Researcher: The target is a DUF1353 domain-containing protein: MVQGDVILKFLDDNTDDCILLSDLYYTSDKFRIHVKKGMTTDGASIPRILWTAIGSPFIGKYRKASIIHDALYRSHALSKKDSDRVFLDIMKSLGVGSIKRYLIFGGVFTFGWFSYANKSKSEIEDLSQFIEVEIF

The starting nanobody, numbered sequentially along its chain, is: QVQLQESGGGLVQPGGSLRLSCAASGSISSINMMGWYRQAPGKQREPVAISIGEGIAIYAEPVKGRFTISRDNAQNKVYLQMNSLKPEDTAVYYCWLLEFETLDESWGQGTQVTVSS

Predicted complex (target, then binder):
Amino acid sequence: MVQGDVILKFLDDNTDDCILLSDLYYTSDKFRIHVKKGMTTDGASIPRILWTAIGSPFIGKYRKASIIHDALYRSHALSKKDSDRVFLDIMKSLGVGSIKRYLIFGGVFTFGWFSYANKSKSEIEDLSQFIEVEIF
Amino acid sequence: QVQLQESGGGLVQPGGSLRLSCAASGSISSINMMGWYRQAPGKQREPVAISIGEGIAIYAEPVKGRFTISRDNAQNKVYLQMNSLKPEDTAVYYCWLLEFETLDESWGQGTQVTVSS
């Protein structure tokens, strides 16, 4: 289950980054995740090849899923496999059709490894202040 | 348990073509995807092409436009047509299957593709 409205601030400095101005929550039988306002996000955890098939990760039903997935990838609060599982579950709970959610999931599962692994220790520490994860 | 059997590898000259085939057997959920990874000597295994449902495929940049993945869903087979082959394509090619419900991965034994003059 995913809760919270998405409020984004776009910056004037010609970066693709935006700032989340609201809190987002995900709850399942295995995880409780809180993504806090103040986090920057750009949707980079979703390979750009998939953007041509689904549009921007910040549009429509994908928005909350994309932001939470980006937070997990950049913070390393969960493993890549668990982060991708959470992503799939969020898209399902938001009513993303099975074909589309498996397309997006398959792309991140296979081609997303570089995005997950290519994070500096300082970036992980910076993002950790914006995410809380409980594992049951 | 899912079992994957590759075929079609071999030695080919630069600019040549090969067609890889893979058949999946065993207890396979209906919701899955198949594809191909490769591993060159001294390198990590990397994804090459994956087929995600009907008519939808994702390719690694180095092979885009040269390789075509196709799938026979009724028989759980996947194919990789490799055209305009380059020495850099020399690798062991592995068939791969992912079952979406469990996230279980299955791998073939691999088939050698060698591109050399």

Modeller: All structures and binding effects here are computed rather than measured.

Researcher: What would you expect Ile58Val with Leu103Glu to do to binding?

Modeller: Probably weaken it greatly. The binder's CDR2 Ile58 meets target Leu50 and Phe111, and its CDR3 Leu103 meets target Arg85 and Phe105. The variant has no reliable docked position. Shortening one hydrophobic side chain or charging the other could be responsible.

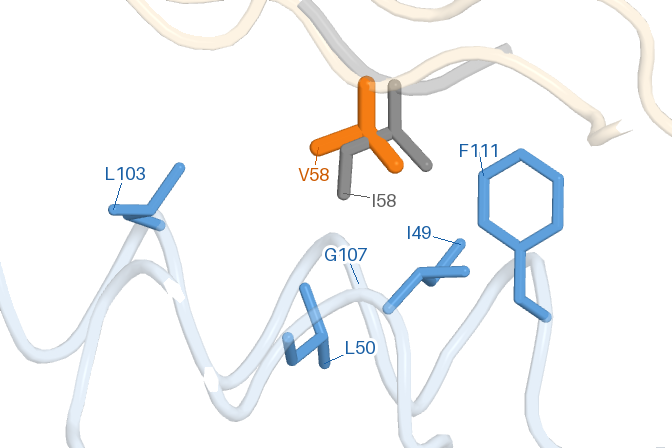
Ile58Val near target Leu50 and Phe111, with the old side chain gray, the new one orange and target residues blue. Dashes in these pictures mark polar contacts in a single prediction; the text follows the consensus of the predictions, so the two can differ.

Researcher: In the model, do Leu98Asn and Phe100Val tighten or loosen the complex?

Modeller: They loosen it sharply, leaving no dependable predicted arrangement. In the parent sequence, CDR3 Leu98 touches target Phe109, and Phe100 touches target Tyr102 and Phe105. Polar asparagine and small valine may cover these rings poorly, though their effects can't be separated.

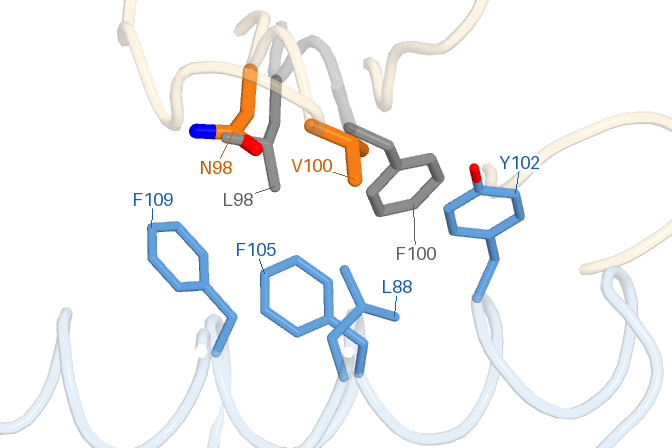
Leu98Asn and Phe100Val beside target Tyr102, Phe105 and Phe109.

Researcher: Is the Leu103Arg variant expected to keep, gain or lose binding?

Modeller: Likely to lose much of it, and its placement becomes uncertain. Arginine probably brings positive charge too close to target Arg85 while giving up leucine's hydrophobic fit against Phe105.

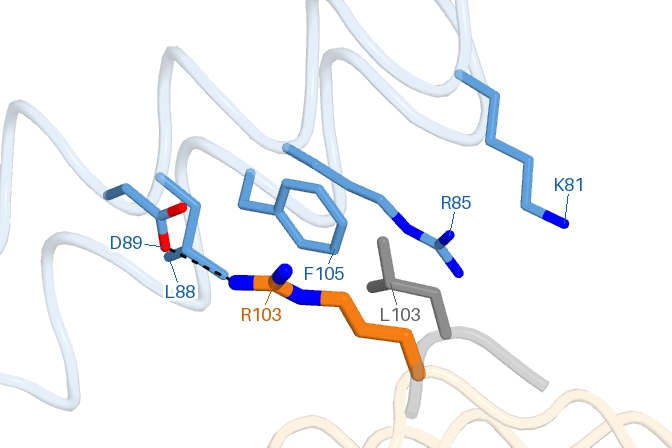
Leu103Arg with target Lys81, Arg85 and Phe105.

Researcher: What should Ile52Thr do to binding strength?

Modeller: Probably very little. Both residues at this CDR2 position touch the target's Leu103, so a smaller, more polar side chain seems tolerated. The parent sequence stays.

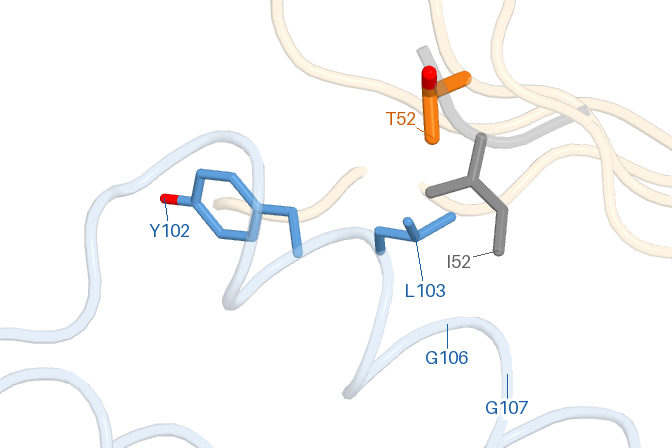
Ile52Thr next to target Leu103.

Researcher: Do Tyr59Asn and Leu103Tyr tighten or loosen the modelled complex?

Modeller: They loosen it. CDR2 position 59 only grazes target Phe111 either way. Tyr103 keeps target Arg85 and Phe105 and adds Leu88. Elsewhere, binder Leu98 gains target Phe105, while binder Trp96 loses target Thr110. These contacts don't clearly explain the decline.

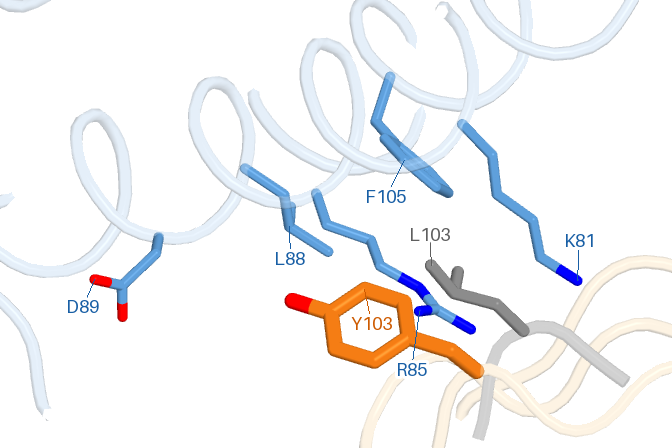
Leu103Tyr among target Arg85, Leu88 and Phe105.

Researcher: Would Ile52Phe keep, gain or lose binding?

Modeller: It is likely to keep it. The ring retains target Leu103 and also reaches Gly106, without predicted benefit. Position 52 appears indifferent to size, and the parent sequence stands.

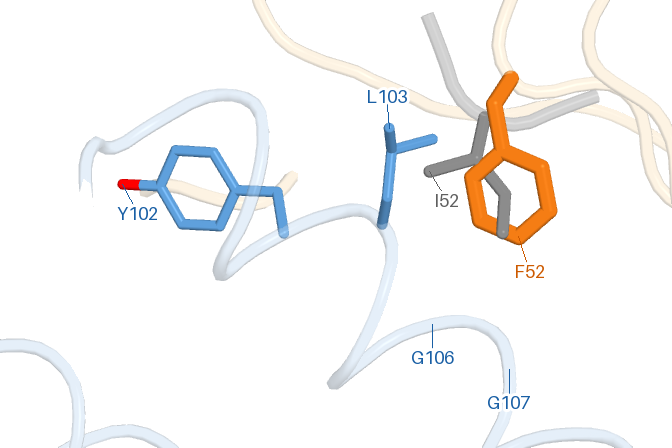
Ile52Phe beside target Leu103 and Gly106.

Researcher: What would you expect from Ile58Leu?

Modeller: Probably no real change in binding. Leucine holds target Phe111 and trades Leu50 for the target's Ile49 and Leu103. An equally large aliphatic side chain seems to serve this hydrophobic patch equally well. It isn't carried forward.

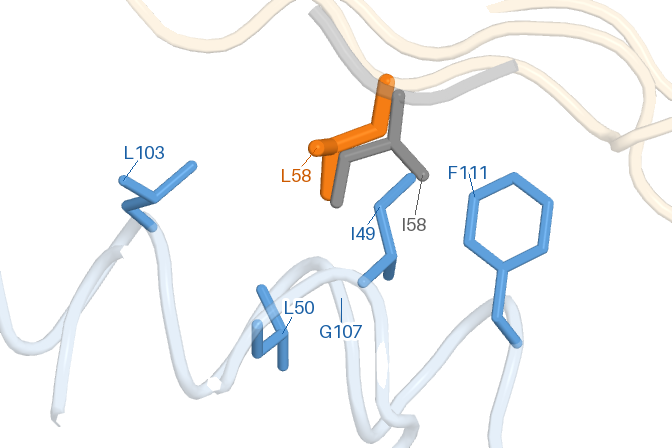
Ile58Leu among target Ile49, Leu50, Leu103 and Phe111.

Researcher: In the model, does Phe100Ile tighten or loosen the complex?

Modeller: It tightens it, and this design becomes the parent sequence. Isoleucine keeps target Tyr102 but gives up Phe105. Binder Met33, Leu98 and Leu103 gain target Tyr102, Phe105 and Lys81 respectively, while binder Ile50 and Ile56 lose target Phe111 and Leu103. Removing the ring may let its neighbours settle closer to the helical surface.

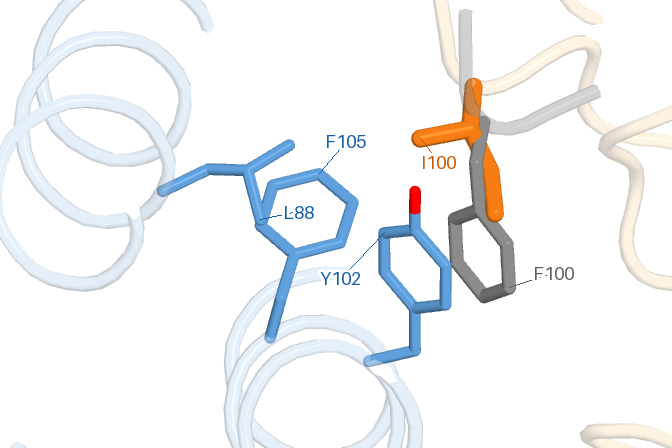
Phe100Ile beside target Tyr102 and Phe105.

Researcher: Is Ile58Ala with Ile100Pro expected to keep, gain or lose binding?

Modeller: Likely to lose it heavily, with no trustworthy binding position. Ile58 in this parent sequence touches target Leu103 and Phe111, and Ile100 touches target Tyr102. Alanine removes hydrophobic bulk and proline constrains the CDR3 backbone; either could be the cause.

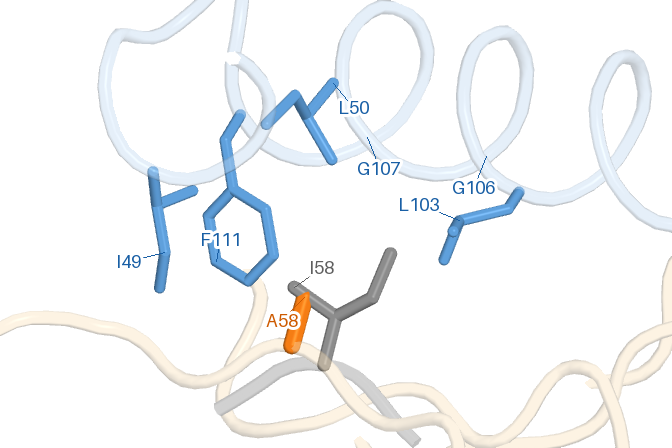
Ile58Ala near target Leu103 and Phe111.

Researcher: What should Met33Val and Trp96Tyr do to binding?

Modeller: Probably weaken it. CDR1 Met33 lies against target Tyr102 and Gly106, whereas valine only brushes Gly106 and Thr110. In CDR3, tyrosine keeps tryptophan's contact with target Thr110 but loses Phe109. CDR2 gains contacts, but binder Ile58, Ala60 and Leu98 each lose one. Reduced reach at either substituted position may be responsible.

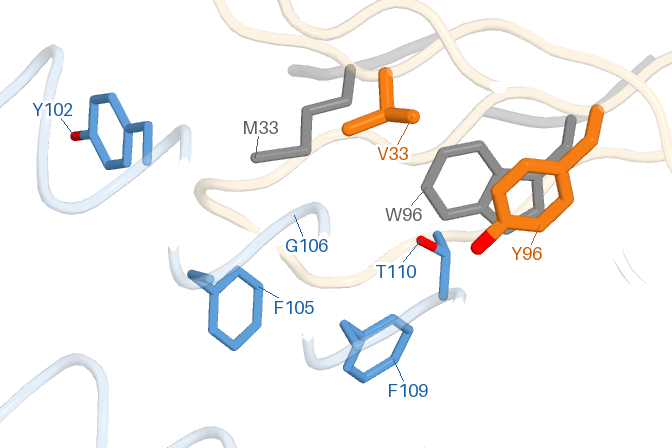
Met33Val and Trp96Tyr with target Tyr102, Gly106, Phe109 and Thr110.

Researcher: Do Ile50Val and Tyr59Arg tighten or loosen the modelled complex?

Modeller: Neither; it is about the same, so the parent sequence stays. CDR2 position 50 still meets target Thr110, and position 59 still skims target Ile49 and Phe111. Binder Met33 shifts from target Tyr102 to Phe105. Valine seems sufficient, and the arginine is probably too peripheral to matter.

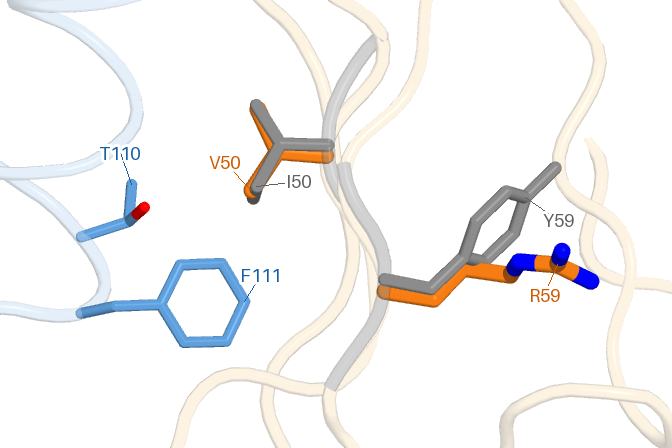
Ile50Val and Tyr59Arg near target Thr110 and Phe111.

Researcher: Would the Leu98Phe variant keep, gain or lose binding?

Modeller: It is likely to lose a great deal. Phenylalanine touches target Phe105 and Phe109 just as leucine does. However, binder Leu103 loses its backbone hydrogen bond to target Lys81, and binder Met33 loses target Tyr102, though binder Ile56 regains target Leu103. The bulkier ring may push CDR3 out of place.

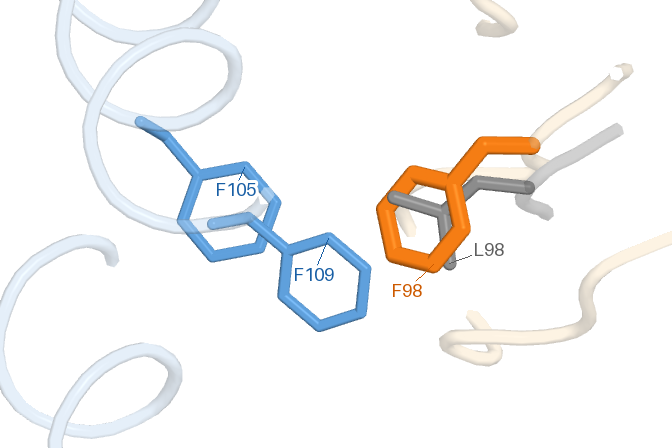
Leu98Phe against target Phe105 and Phe109.

Researcher: What would you expect Glu105Arg to do?

Modeller: Probably weaken binding severely. Both CDR3 side chains rest on target Phe109. Binder Ile100 gains target Phe105, but binder Met33, Ala60 and Trp96 lose target Tyr102, Phe111 and Phe109 respectively. The charge reversal or extra length may unsettle the interface, although no lost salt bridge explains it.

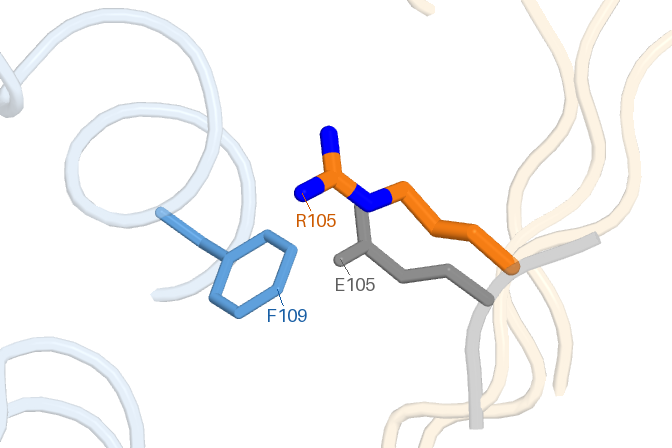
Glu105Arg beside target Phe109.

Researcher: In the model, do Met33Leu and Gly53Arg tighten or loosen the complex?

Modeller: They tighten it, and both enter the parent sequence. Leu33 touches target Tyr102 and Gly106 more lightly than methionine does. CDR2 Gly53 has no lasting contact, whereas arginine reaches target Ile99, plausibly through its hydrocarbon stem. Binder Ile58 also picks up target Leu50. Neither substitution can be credited alone.

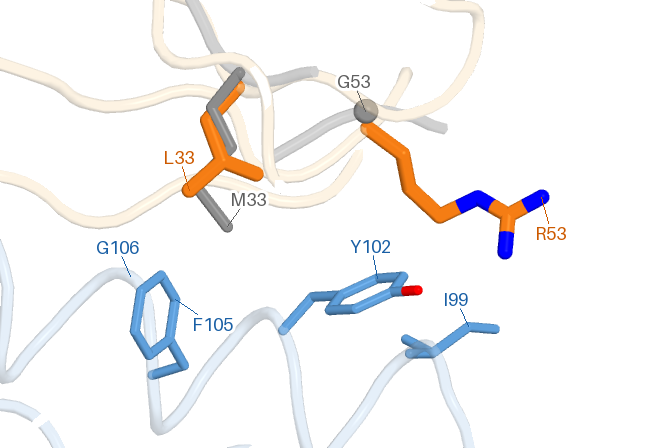
Met33Leu and Gly53Arg with target Ile99, Tyr102 and Gly106.

Researcher: Is Ile58Leu with Leu103Tyr expected to keep, gain or lose binding?

Modeller: Likely to keep it, so neither is adopted. Leu58 retains target Leu50, Leu103 and Phe111 but drops Ile49. Tyr103 holds target Arg85 and Phe105, adds Leu88, and meets Lys81 through a backbone hydrogen bond instead of packing. Tyrosine thus seems acceptable here, so its earlier decline may reflect Tyr59Asn or the different parent sequence.

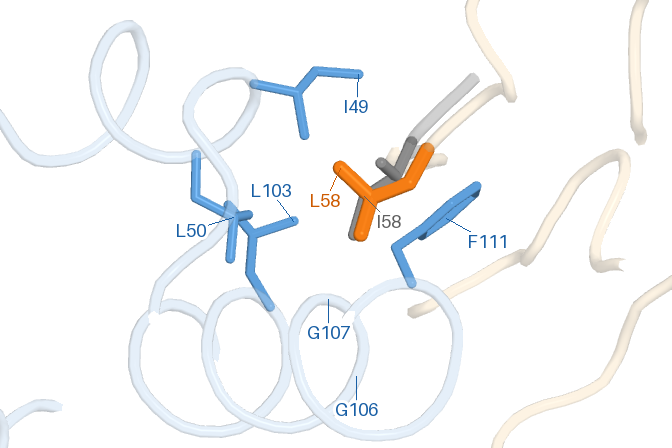
Ile58Leu among target Ile49, Leu50, Leu103 and Phe111.

Researcher: Which design is best overall?

Modeller: The one carrying Met33Leu, Gly53Arg and Phe100Ile. It is predicted to bind far better than the start, with moderate confidence in its interface: QVQLQESGGGLVQPGGSLRLSCAASGSISSINLMGWYRQAPGKQREPVAISIREGIAIYAEPVKGRFTISRDNAQNKVYLQMNSLKPEDTAVYYCWLLEIETLDESWGQGTQVTVSS

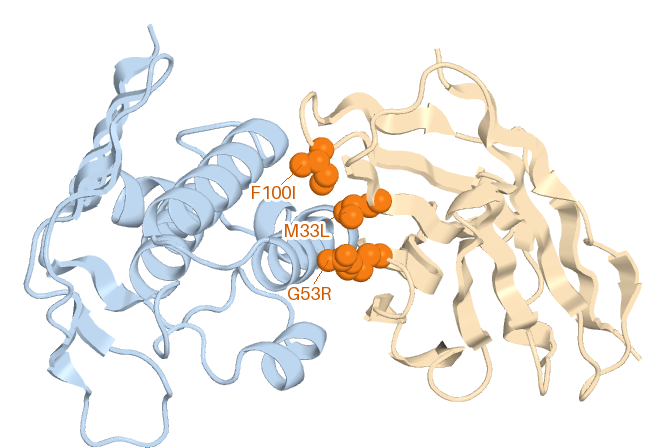
The whole final complex, with the target pale blue, the binder pale orange and side chains that differ from the start as orange spheres.

Researcher: What does this target want from a binder?

Modeller: The predictions favor close hydrophobic coverage of its helices. In the binder's CDR3, Trp96, Leu98, Ile100, Leu103 and Glu105 cover target Tyr102, Phe105, Phe109 and Thr110 and reach Lys81 and Arg85. They favor leucine over phenylalanine at 98, isoleucine over phenylalanine at 100, an uncharged hydrophobic residue at 103, and keeping Trp96 and Glu105.

Binder position 58 suits isoleucine or leucine against the patch around target Leu50 and Phe111, while framework Tyr37, Pro47 and Ala60 help cover target Thr110 and Phe111. Leu33 and Arg53 are favored as a pair, and position 52 accepts varied side chains.

The clearest things to avoid are arginine at binder 103 or 105 and phenylalanine at 98. Small residues at 58, valine at 33 or 100, tyrosine at 96, asparagine at 98, proline at 100 and glutamate at 103 are also suspect, though each appears only alongside another substitution.